Engineer: The target is a lysozyme inhibitor LprI-like N-terminal domain-containing protein from Hyphomicrobiales, possibly just one domain of it: MCAWRIALMTAAALTGAAVSAHAGDQGDPELSCDGSTYEMVECLQAKTAQWDQRMNAAYQRMRNAGPVKQREQLLQAQRLWIQYRDANCLYYGLGDGTIARIEAGDCMYQMTKARALELEGKEDRN

The starting binder is an antibody Fv: VH: QVQLVQSGAEVKKPGASVKVSCKAFGYTLFLVLTHWVRQAPGQGLEWVGWILTTIGFTNYAQKFQGRVTMTRDTSISTAYMELSRLRSDDTAVYYCARSHFLNFILPIWGQGTMVTVSS VL: DIQMTQSPSSVSASVGDRVTIACRASESISEFLNWYQQRPGKAPQLLIYAASKLHSGVPSRFSGSGSGTDFTLTINSLQPEDFATYYCQQDYSGDPTFGGGTKLEIK

A model of the two together, with the target as the first chain:
């Protein structure tokens, strides 16, 4: 029962070309990601926090709707997704040089954004 | 606001082991690395290692490889550090601290646990 | 490992004084330098991160500067609560490492 802050890496992290064409229209305000490596990482963390809030909100609404077995499976899927996100983004963070921090921060941002949109899309099916 | 509360002081003999706990109250999704830092009496700060609490991945300072084990129990929001084969020069205050996944800035610290190793 | 050297190891000063503490890295660490304050019997507390950025709630009399290998913590107009030990810490590469500390004592 870690925080419900869980999201699945979506195909967007792996094949973002199709998703990124629509992702630009989703009201994702650009915080400045310019400046030093440290400022870029801060910017990515702030953007991740905004998407984390949206992801958790969608997740919670889905946890309160639909058949019991489906809600239970959502919990399991979300727990696994958080572990995958952290493992995947740690891969980038263990790279060489200070660019690795930017790559890991972008990984966190892109994966969390994609999962938030995926969960919001599931809600919109009806 | 995140707060870290550590287990109480310990007195150990050389050759024994000690296990210190660090319980988190409150949560932020970004402070997921738990670091352990020690301070011998009258001395500076020495980093022991960190654990990524979500997956249990650990990274230890080379000086402590083979003697330290870091674990966590996510169900009670608690991280642990166990140090084995204690020596008198392991006498120190052991702090837990938290950082973001992407950096080693330590904005949140526990109160410290005194471990005394004496014959 | 990157070695961090602080100087001086101690300094005596009076309330109202301006104090400067130096920290040097054994190799370039860009801006990846943090400063901590430790009052007697207490855990360290973050003051400055990224060489010059004030942590939330830290008084503006504290400032940090530097890049590369040479860094400075400055305390303008010392207050009674500023008498403590100060540590720098690199956050650039490998295992994080701390300077040996600078003890700031009341004159």
């Amino acid at each position: 029962m870690c925080a419900w802050r869980i999201a699945l890496m979506t195909a967007a992290a792996l094949t973002g070309a199709a998703v990124s064409a629509h992702a630009g229209d989703q009201g994702d305000p650009e915080l400045s990601c310019d400046g030093s490596t440290y400022e870029m990482v801060e910017c990515l963390q702030a953007k991740t926090a905004q998407w984390d809030q949206r992801m958790n909100a969608a997740y919670q609404r889905m946890r309160n709707a639909g058949p019991v077995k489906q809600r239970e499976q959502l919990l399991q899927a979300q727990r696994l997704w958080i572990q995958y996100r952290d493992a995947n983004c740690l891969y980038y963070g263990l790279g060489d040089g200070t660019i690795a921090r930017i790559e890991a921060g972008d990984c966190m941002y892109q994966m969390t954004k994609a999962r938030a949109l995926e969960l919001e899309g599931k809600e919109d099916r009806n | 606001q995140v707060q870290l509360v550590q287990s109480g002081a310990e007195v150990k003999k050389p050759g024994a082991s000690v296990k210190v706990s660090c319980k988190a109250f409150g949560y932020t999704l970004f402070l997921v690395l738990t670091h352990w830092v020690r301070q011998a009496p009258g001395q500076g700060l020495e980093w022991v290692g960190w654990i990524l609490t979500t997956i249990g991945f650990t990274n230890y300072a080379q000086k402590f490889q083979g003697r330290v084990t870091m674990t966590r129990d996510t169900s009670i929001s608690t991280a642990y550090m166990e140090l084995s084969r204690l020596r008198s020069d392991d006498t120190a205050v052991y702090y837990c601290a938290r950082s973001h996944f992407l950096n080693f800035i330590l904005p949140i610290w526990g109160q410290g646990t005194m471990v005394t190793v004496s014959s | 490992d990157i070695q961090m050297t602080q100087s001086p190891s101690s300094v005596s000063a009076s309330v109202g004084d301006r104090v400067t503490i130096a920290c040097r890295a054994s190799e370039s660490i860009s801006e990846f330098l943090n400063w901590y304050q430790q009052r007697p019997g207490k855990a360290p507390q973050l003051l400055i991160y990224a060489a010059s950025k004030l942590h939330s709630g830290v008084p503006s009399r504290f400032s940090g500067s530097g890049s590369g290998t040479d860094f400075t913590l400055t305390i303008n107009s010392l207050q009674p609560e500023d008498f403590a030990t100060y540590y720098c810490q690199q956050d650039y590469s490998g295992d994080p490492t701390f300077g040996g500390g600078t003890k700031l004592e009341i004159k």

Where do they meet?

Analyst: On a mostly helical surface. I prefix heavy-chain residues with H: and light-chain residues with L:, leave target residues unprefixed, and number each chain sequentially. The heavy chain covers a hydrophobic patch around Leu90, Leu94 and Met108, and reaches Asp86, Val41 and Gln45. The light chain gathers around Tyr38, Thr98 and Arg101. All structures and outcomes here are computed predictions, plausible but unverified by measurement.

Engineer: The first step pairs H:F57M with L:Y92L. H:Phe57 rests on Leu90 and Leu94, while L:Tyr92 touches Thr98 and has a backbone hydrogen bond with Arg101. Is the pair affinity-enhancing, affinity-reducing or neutral?

Analyst: Affinity-reducing, by prediction, so the start remains the current lead. The methionine only grazes Leu90, and the leucine keeps the backbone bond but leaves Thr98. Two light-chain contacts with Tyr38 also go. Losing the broad aromatic surfaces probably thins the packing.

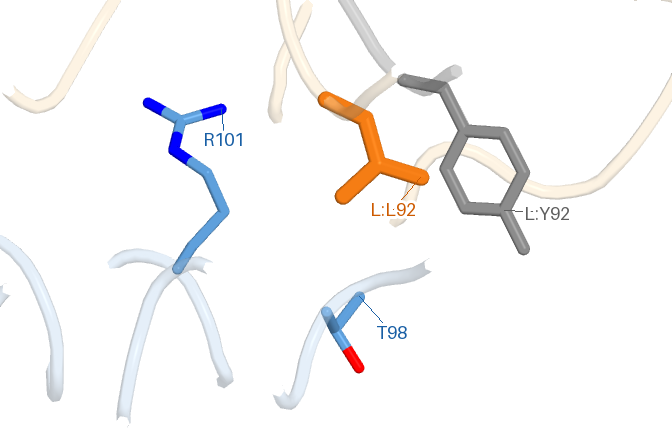
L:Y92L beside Thr98 and Arg101, with the old side chain gray, the new one orange and target residues blue. The close-ups each come from a single predicted structure, whose polar contacts are dashed; only those that persist from model to model count as bonds in the text.

Engineer: H:F101E replaces a ring lying against Cys89, Leu90 and Met108, and L:D91P replaces an aspartate holding Arg101 by a salt bridge and a backbone hydrogen bond. What happens to the bound state?

Analyst: It is predicted to be destabilised, and no reliable pose emerges. Burying a charge in a hydrophobic patch is costly, and proline restricts a loop's backbone, so either could be responsible.

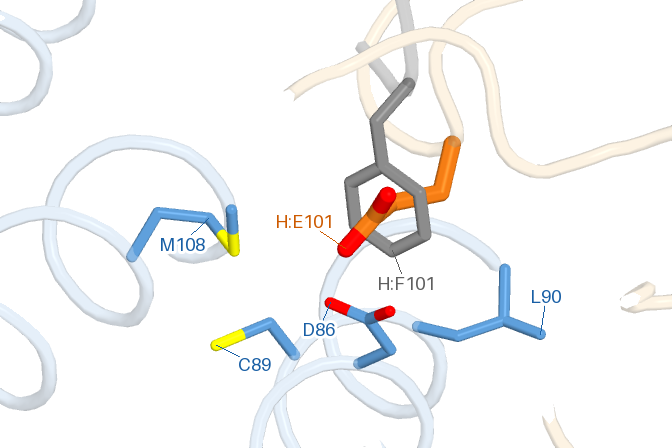
H:F101E with target residues Asp86, Cys89, Leu90 and Met108.

Engineer: Take H:L102Y with L:F32N. H:Leu102 contacts Val41, Gln45, Ala104 and Gly105; L:Phe32 contacts Thr37, Tyr38, Thr98 and Arg101. Is binding tighter or looser?

Analyst: Neither; predicted binding is about the same, and the pair is not kept. The pose shifts, and the tyrosine adds Met108 and a backbone bond with Arg101, while the asparagine merely brushes Tyr38 and Thr98. A gain may be offsetting a loss.

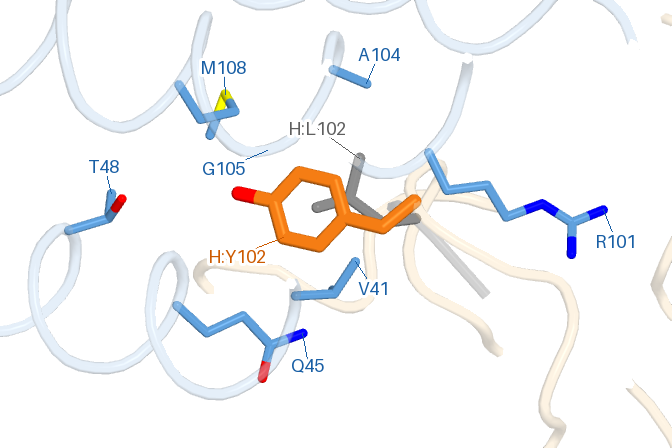
H:L102Y among Val41, Gln45, Arg101 and Met108.

Engineer: How would you classify L:D91G alone, which removes the side chain that pairs with Arg101?

Analyst: Neutral in the model, so the aspartate stays. The salt bridge goes but the backbone bond survives, and new links form from H:Asn103 to Gln45 and from L:Lys53 to Glu42. The bridge seems dispensable, or at least replaceable.

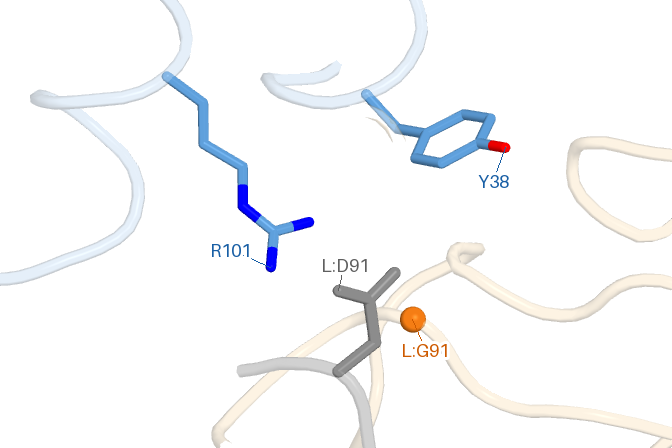
L:D91G near Tyr38 and Arg101.

Engineer: L:D91K changes that same partner of Arg101, alongside H:T54Q, where the threonine hydrogen-bonds to Asp86. How does the bound state respond?

Analyst: The prediction is that it is destabilised. The glutamine hardly meets Asp86, and the lysine, though keeping the backbone bond, puts a positive charge beside Arg101. Repulsion is a plausible cost, but it cannot be separated from the glutamine's effect.

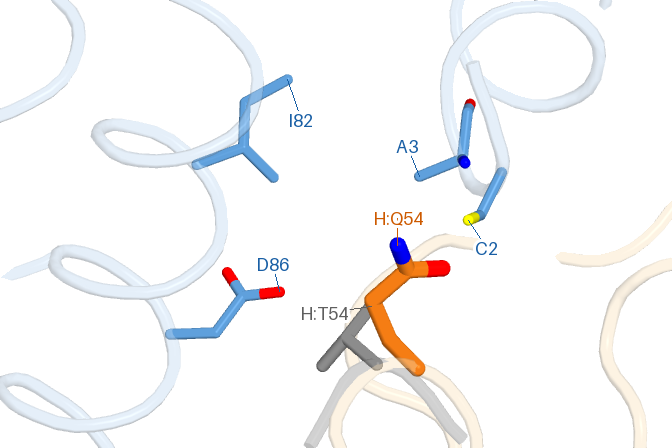
H:T54Q beside Ile82 and Asp86.

Engineer: H:Leu29 only skims Asp52. Does H:L29Q bind more tightly or more loosely than the current lead?

Analyst: More tightly, as modelled, and it becomes the current lead. The glutamine hydrogen-bonds to Asp52. An amide can donate to a carboxylate where leucine offers only hydrocarbon, which likely explains the gain.

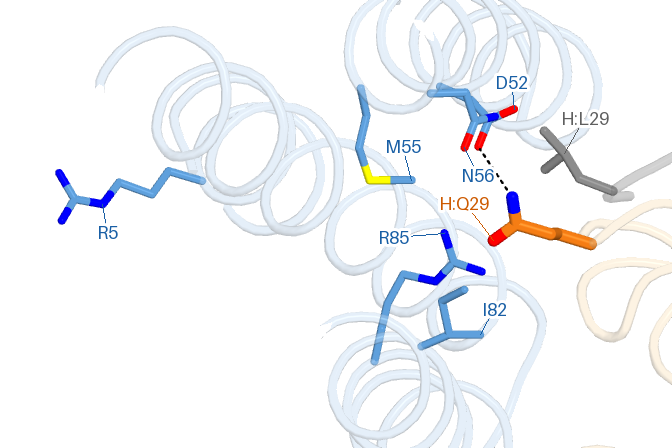
H:L29Q with Asp52, Asn56 and Arg85.

Engineer: H:Q29L reverses that substitution at Asp52, and comes with H:L52N, where the leucine leans on Leu90. Which class is this?

Analyst: Strongly affinity-reducing in the prediction, with no dependable pose. The drop looks larger than the reversal alone would explain, suggesting that a polar asparagine also suits Leu90 poorly.

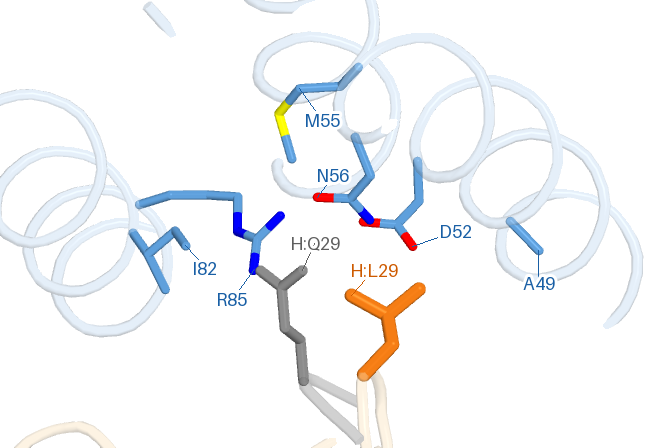
H:Q29L with Ala49, Asp52 and Asn56.

Engineer: Next is H:I55F with H:L102Y. H:Ile55 sits on Gln83 and Ala87, and H:Leu102 between Val41, Gln45, Ala104 and Gly105. What is the impact on the bound state?

Analyst: It is predicted to be greatly destabilised, and the binder cannot be placed with confidence. Two larger rings may crowd the interface. The tyrosine is tolerated alongside L:F32N, which casts suspicion on H:Phe55 without isolating it.

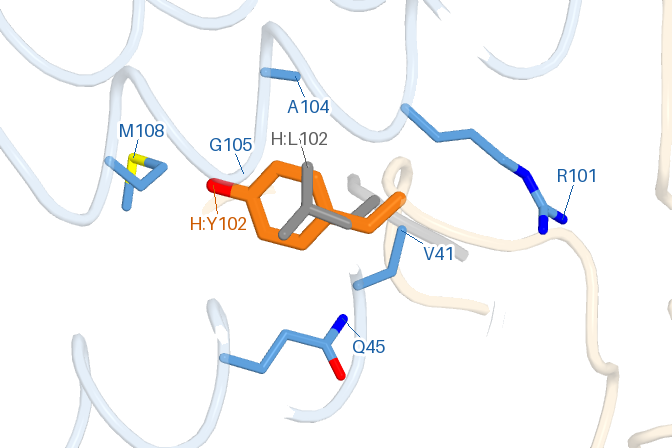
H:L102Y among Val41, Gln45, Ala104 and Gly105.

Engineer: In the current lead, H:Trp50 lightly touches Leu90, and H:Phe101 lies against Cys89 and Met108. Does H:W50F with H:F101K tighten or loosen binding?

Analyst: Binding is expected to be far looser, and there is no trustworthy pose to inspect. Both variants with a charge at H:101 fare badly, whichever its sign. That fits a need for a hydrophobic residue, though each carries a second substitution.

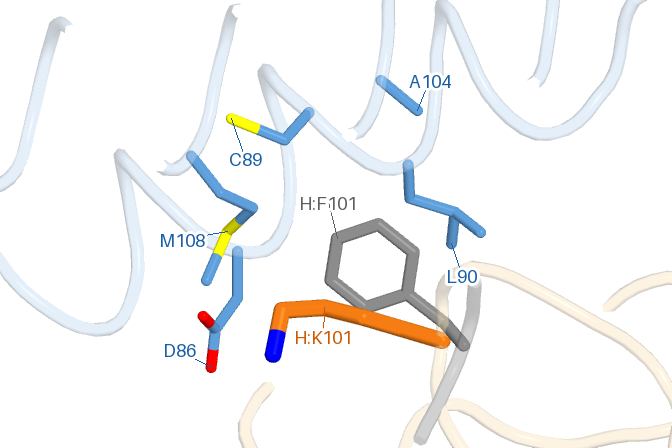
H:F101K with Cys89, Leu90 and Met108.

Engineer: H:Thr54 both touches and hydrogen-bonds to Asp86. How do you classify H:T54S?

Analyst: As neutral for predicted affinity, so it is not carried forward. Serine keeps both interactions, suggesting the methyl group matters little. The pose shifts, with H:Tyr27 gaining Asp52 and Asn56 while H:Leu102 loses some packing.

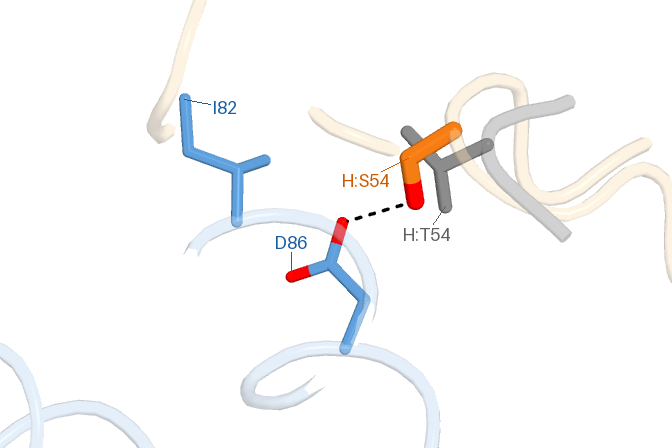
H:T54S beside Ile82 and Asp86.

Engineer: H:F57G removes the ring on Leu90 and Leu94, and L:Y92T shortens the residue meeting Thr98 and Arg101. How does the bound state fare?

Analyst: It is destabilised in the model. Glycine makes no lasting contact, and threonine keeps Thr98 but loses the backbone bond with Arg101. The pose moves, and H:Phe30 loses Thr48, Ala49 and Asp52. Uncovering the target's two leucines may be part of the cost.

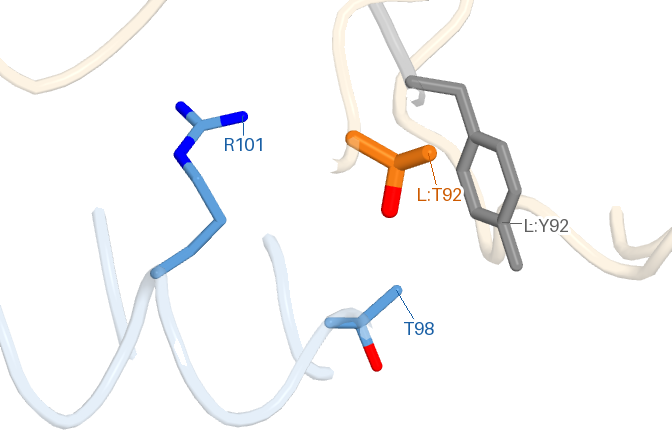
L:Y92T beside Thr98 and Arg101.

Engineer: What about L:Y92L by itself, at that same contact with Thr98 and Arg101: tighter or looser?

Analyst: Looser than the current lead, by prediction. Leucine retains both the Thr98 packing and the backbone bond, so the contacts do not explain the loss. Still, this isolates the position and suggests that tyrosine supplies something leucine cannot.

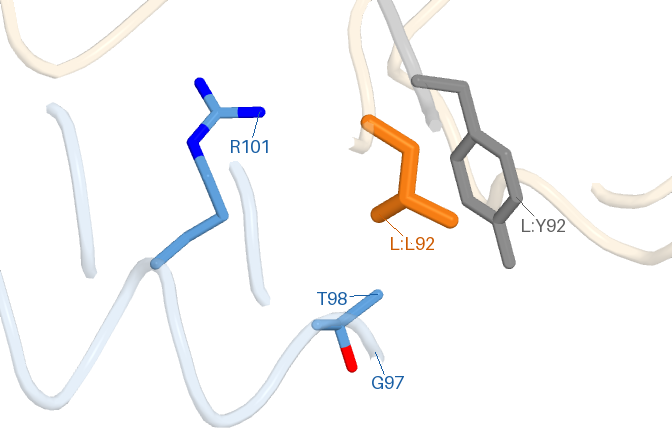
L:Y92L with Gly97, Thr98 and Arg101.

Engineer: Consider H:N103R with L:F32W. H:Asn103 scarcely reaches Gln45 and Arg101, and L:Phe32 rests on Thr37, Tyr38 and Arg101. Enhancing, reducing or neutral?

Analyst: Strongly affinity-enhancing, as computed, and both substitutions join the current lead. The arginine forms a salt bridge with Glu42, hydrogen-bonds to Tyr38 and Gln45, and lies along Tyr38, Val41 and Glu42. The tryptophan covers Tyr38, Val41, Thr98 and Arg101. A long cation and a wider ring probably fill out this helical face, though neither can be credited alone. The gain comes even though L:Glu31 now sits near the like-charged Glu39.

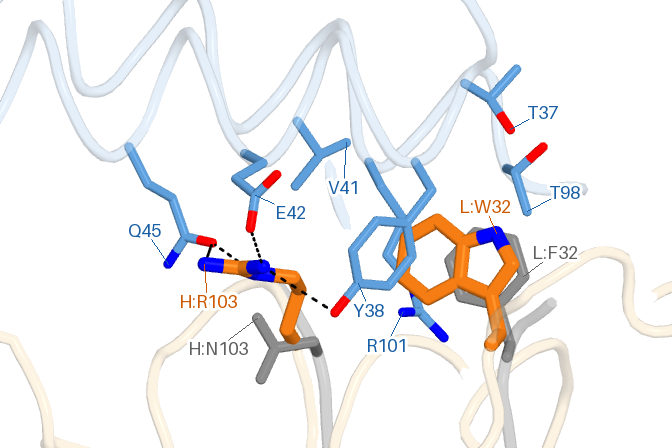
L:F32W and H:N103R with Tyr38, Val41, Glu42, Gln45 and Arg101.

Engineer: H:F30G removes a ring touching Thr48, Asp52 and Met108, while H:F57Y adds a hydroxyl to the ring on Leu90 and Leu94. How would you characterise the bound state?

Analyst: Stabilised, according to the prediction, and this becomes the current lead. The tyrosine keeps both leucines. The glycine makes only glancing contact, but H:Leu31 now settles on Asp86 and Met108, and H:Ile55 reaches Asp86. Meanwhile H:Gln29 loses its hydrogen bond, and H:Phe101 leaves Cys89 and Met108. Glycine may let the loop reseat, but the two effects are not separated.

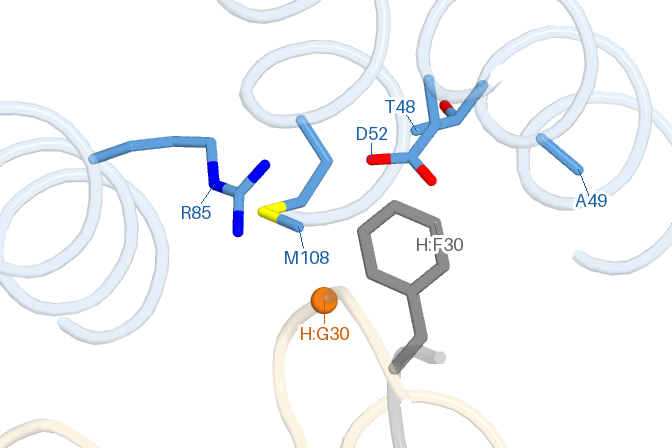
H:F30G with Thr48, Asp52, Arg85 and Met108.

Engineer: L:Gly94 has no persistent contact with the target. Does L:G94N bind more tightly or more loosely?

Analyst: Neither; it is expected to bind about as well, so glycine stays. The asparagine and the L:Ser93 backbone both hydrogen-bond to Arg101, but L:Asp91 loses its salt bridge. Arg101 appears simply to trade partners.

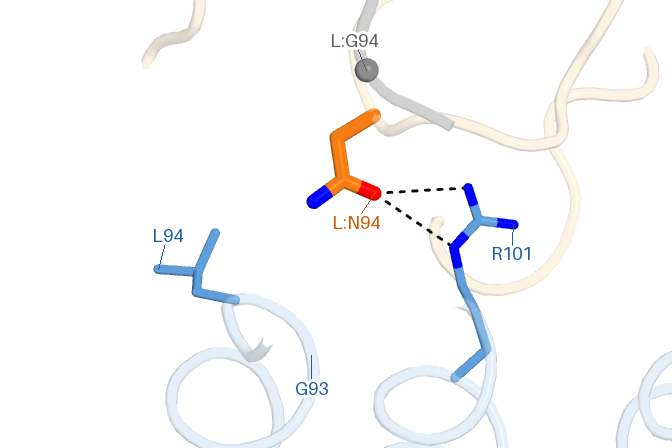
L:G94N near target residues Gly93, Leu94 and Arg101.

Engineer: Now L:G94N comes with H:V32D, and neither original residue steadily touches the target. How is that classified?

Analyst: Predicted neutral, leaving the current lead unchanged. Arg101 makes the same exchange and loses its packing with H:Leu102. The new aspartate does not engage the target, which may be why its charge is tolerated.

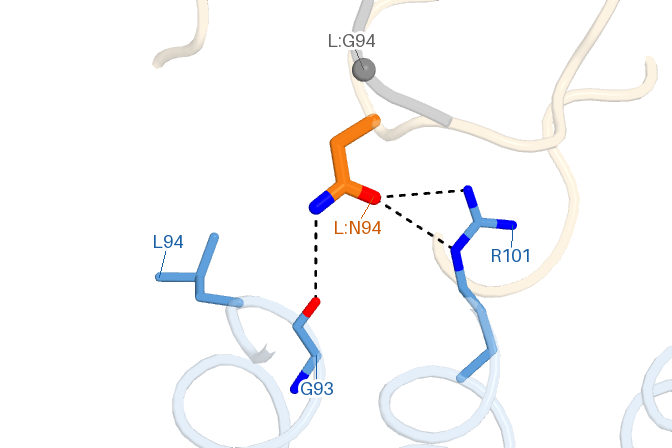
L:G94N in the paired variant, with Gly93, Leu94 and Arg101.

Engineer: H:T54V replaces the hydroxyl that bonds to Asp86 with a methyl group. What does that do to the bound state?

Analyst: It is essentially unaltered in the model, and threonine is retained. Valine gives up the hydrogen bond but nestles against Ile82, Gln83 and Asp86, which may compensate. Taken with serine and glutamine, this suggests that compact size matters more here than the bond.

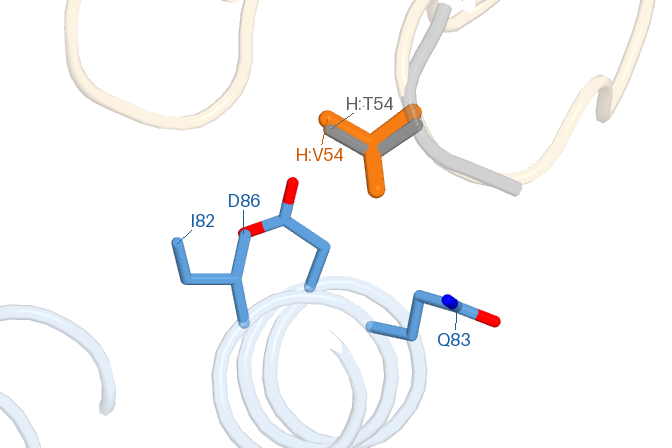
H:T54V with Ile82, Gln83 and Asp86.

Engineer: Which design ranks highest overall?

Analyst: The one carrying H:L29Q, H:F30G, H:F57Y, H:N103R and L:F32W. It is predicted to bind far better than the start, with a confidently modelled interface: VH: QVQLVQSGAEVKKPGASVKVSCKAFGYTQGLVLTHWVRQAPGQGLEWVGWILTTIGYTNYAQKFQGRVTMTRDTSISTAYMELSRLRSDDTAVYYCARSHFLRFILPIWGQGTMVTVSS VL: DIQMTQSPSSVSASVGDRVTIACRASESISEWLNWYQQRPGKAPQLLIYAASKLHSGVPSRFSGSGSGTDFTLTINSLQPEDFATYYCQQDYSGDPTFGGGTKLEIK

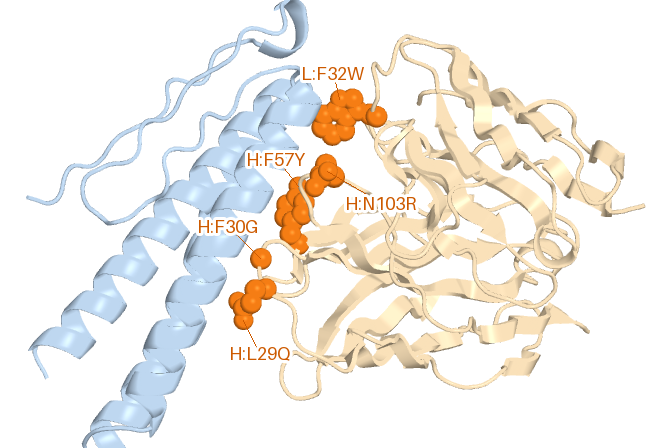
The whole final complex, with the target pale blue, the binder pale orange and side chains that differ from the start as orange spheres.

Engineer: So what does this target want from a binder?

Analyst: Around Tyr38, Val41, Glu42 and Gln45, the predictions favor a long, positive arginine at H:103 together with a broad tryptophan at L:32. Beside Thr98 and Arg101 they favor tyrosine at L:92, while the salt bridge from L:Asp91 appears exchangeable.

Around Leu90 and Leu94 they favor hydrophobic cover, with leucine at H:52 and aromatic rings at H:57 and H:101. H:Leu102 spans the surface from Val41 to Gly105. Near Asp86, a compact residue suits H:54, accompanied by H:Ile55 and H:Leu31. Glutamine is preferred to leucine at H:29, facing Asp52, although its hydrogen bond does not persist, and glycine at H:30 is favored when paired with H:Tyr57.

The predictions argue directly against leucine at L:92. On the weaker evidence of paired substitutions, they also disfavor a charge at H:101, lysine or proline at L:91, a polar residue at H:52, loss of the ring at H:57, and enlarging H:55 and H:102 together. Extra hydrogen bonds to Arg101 bring no predicted gain when they displace an existing interaction.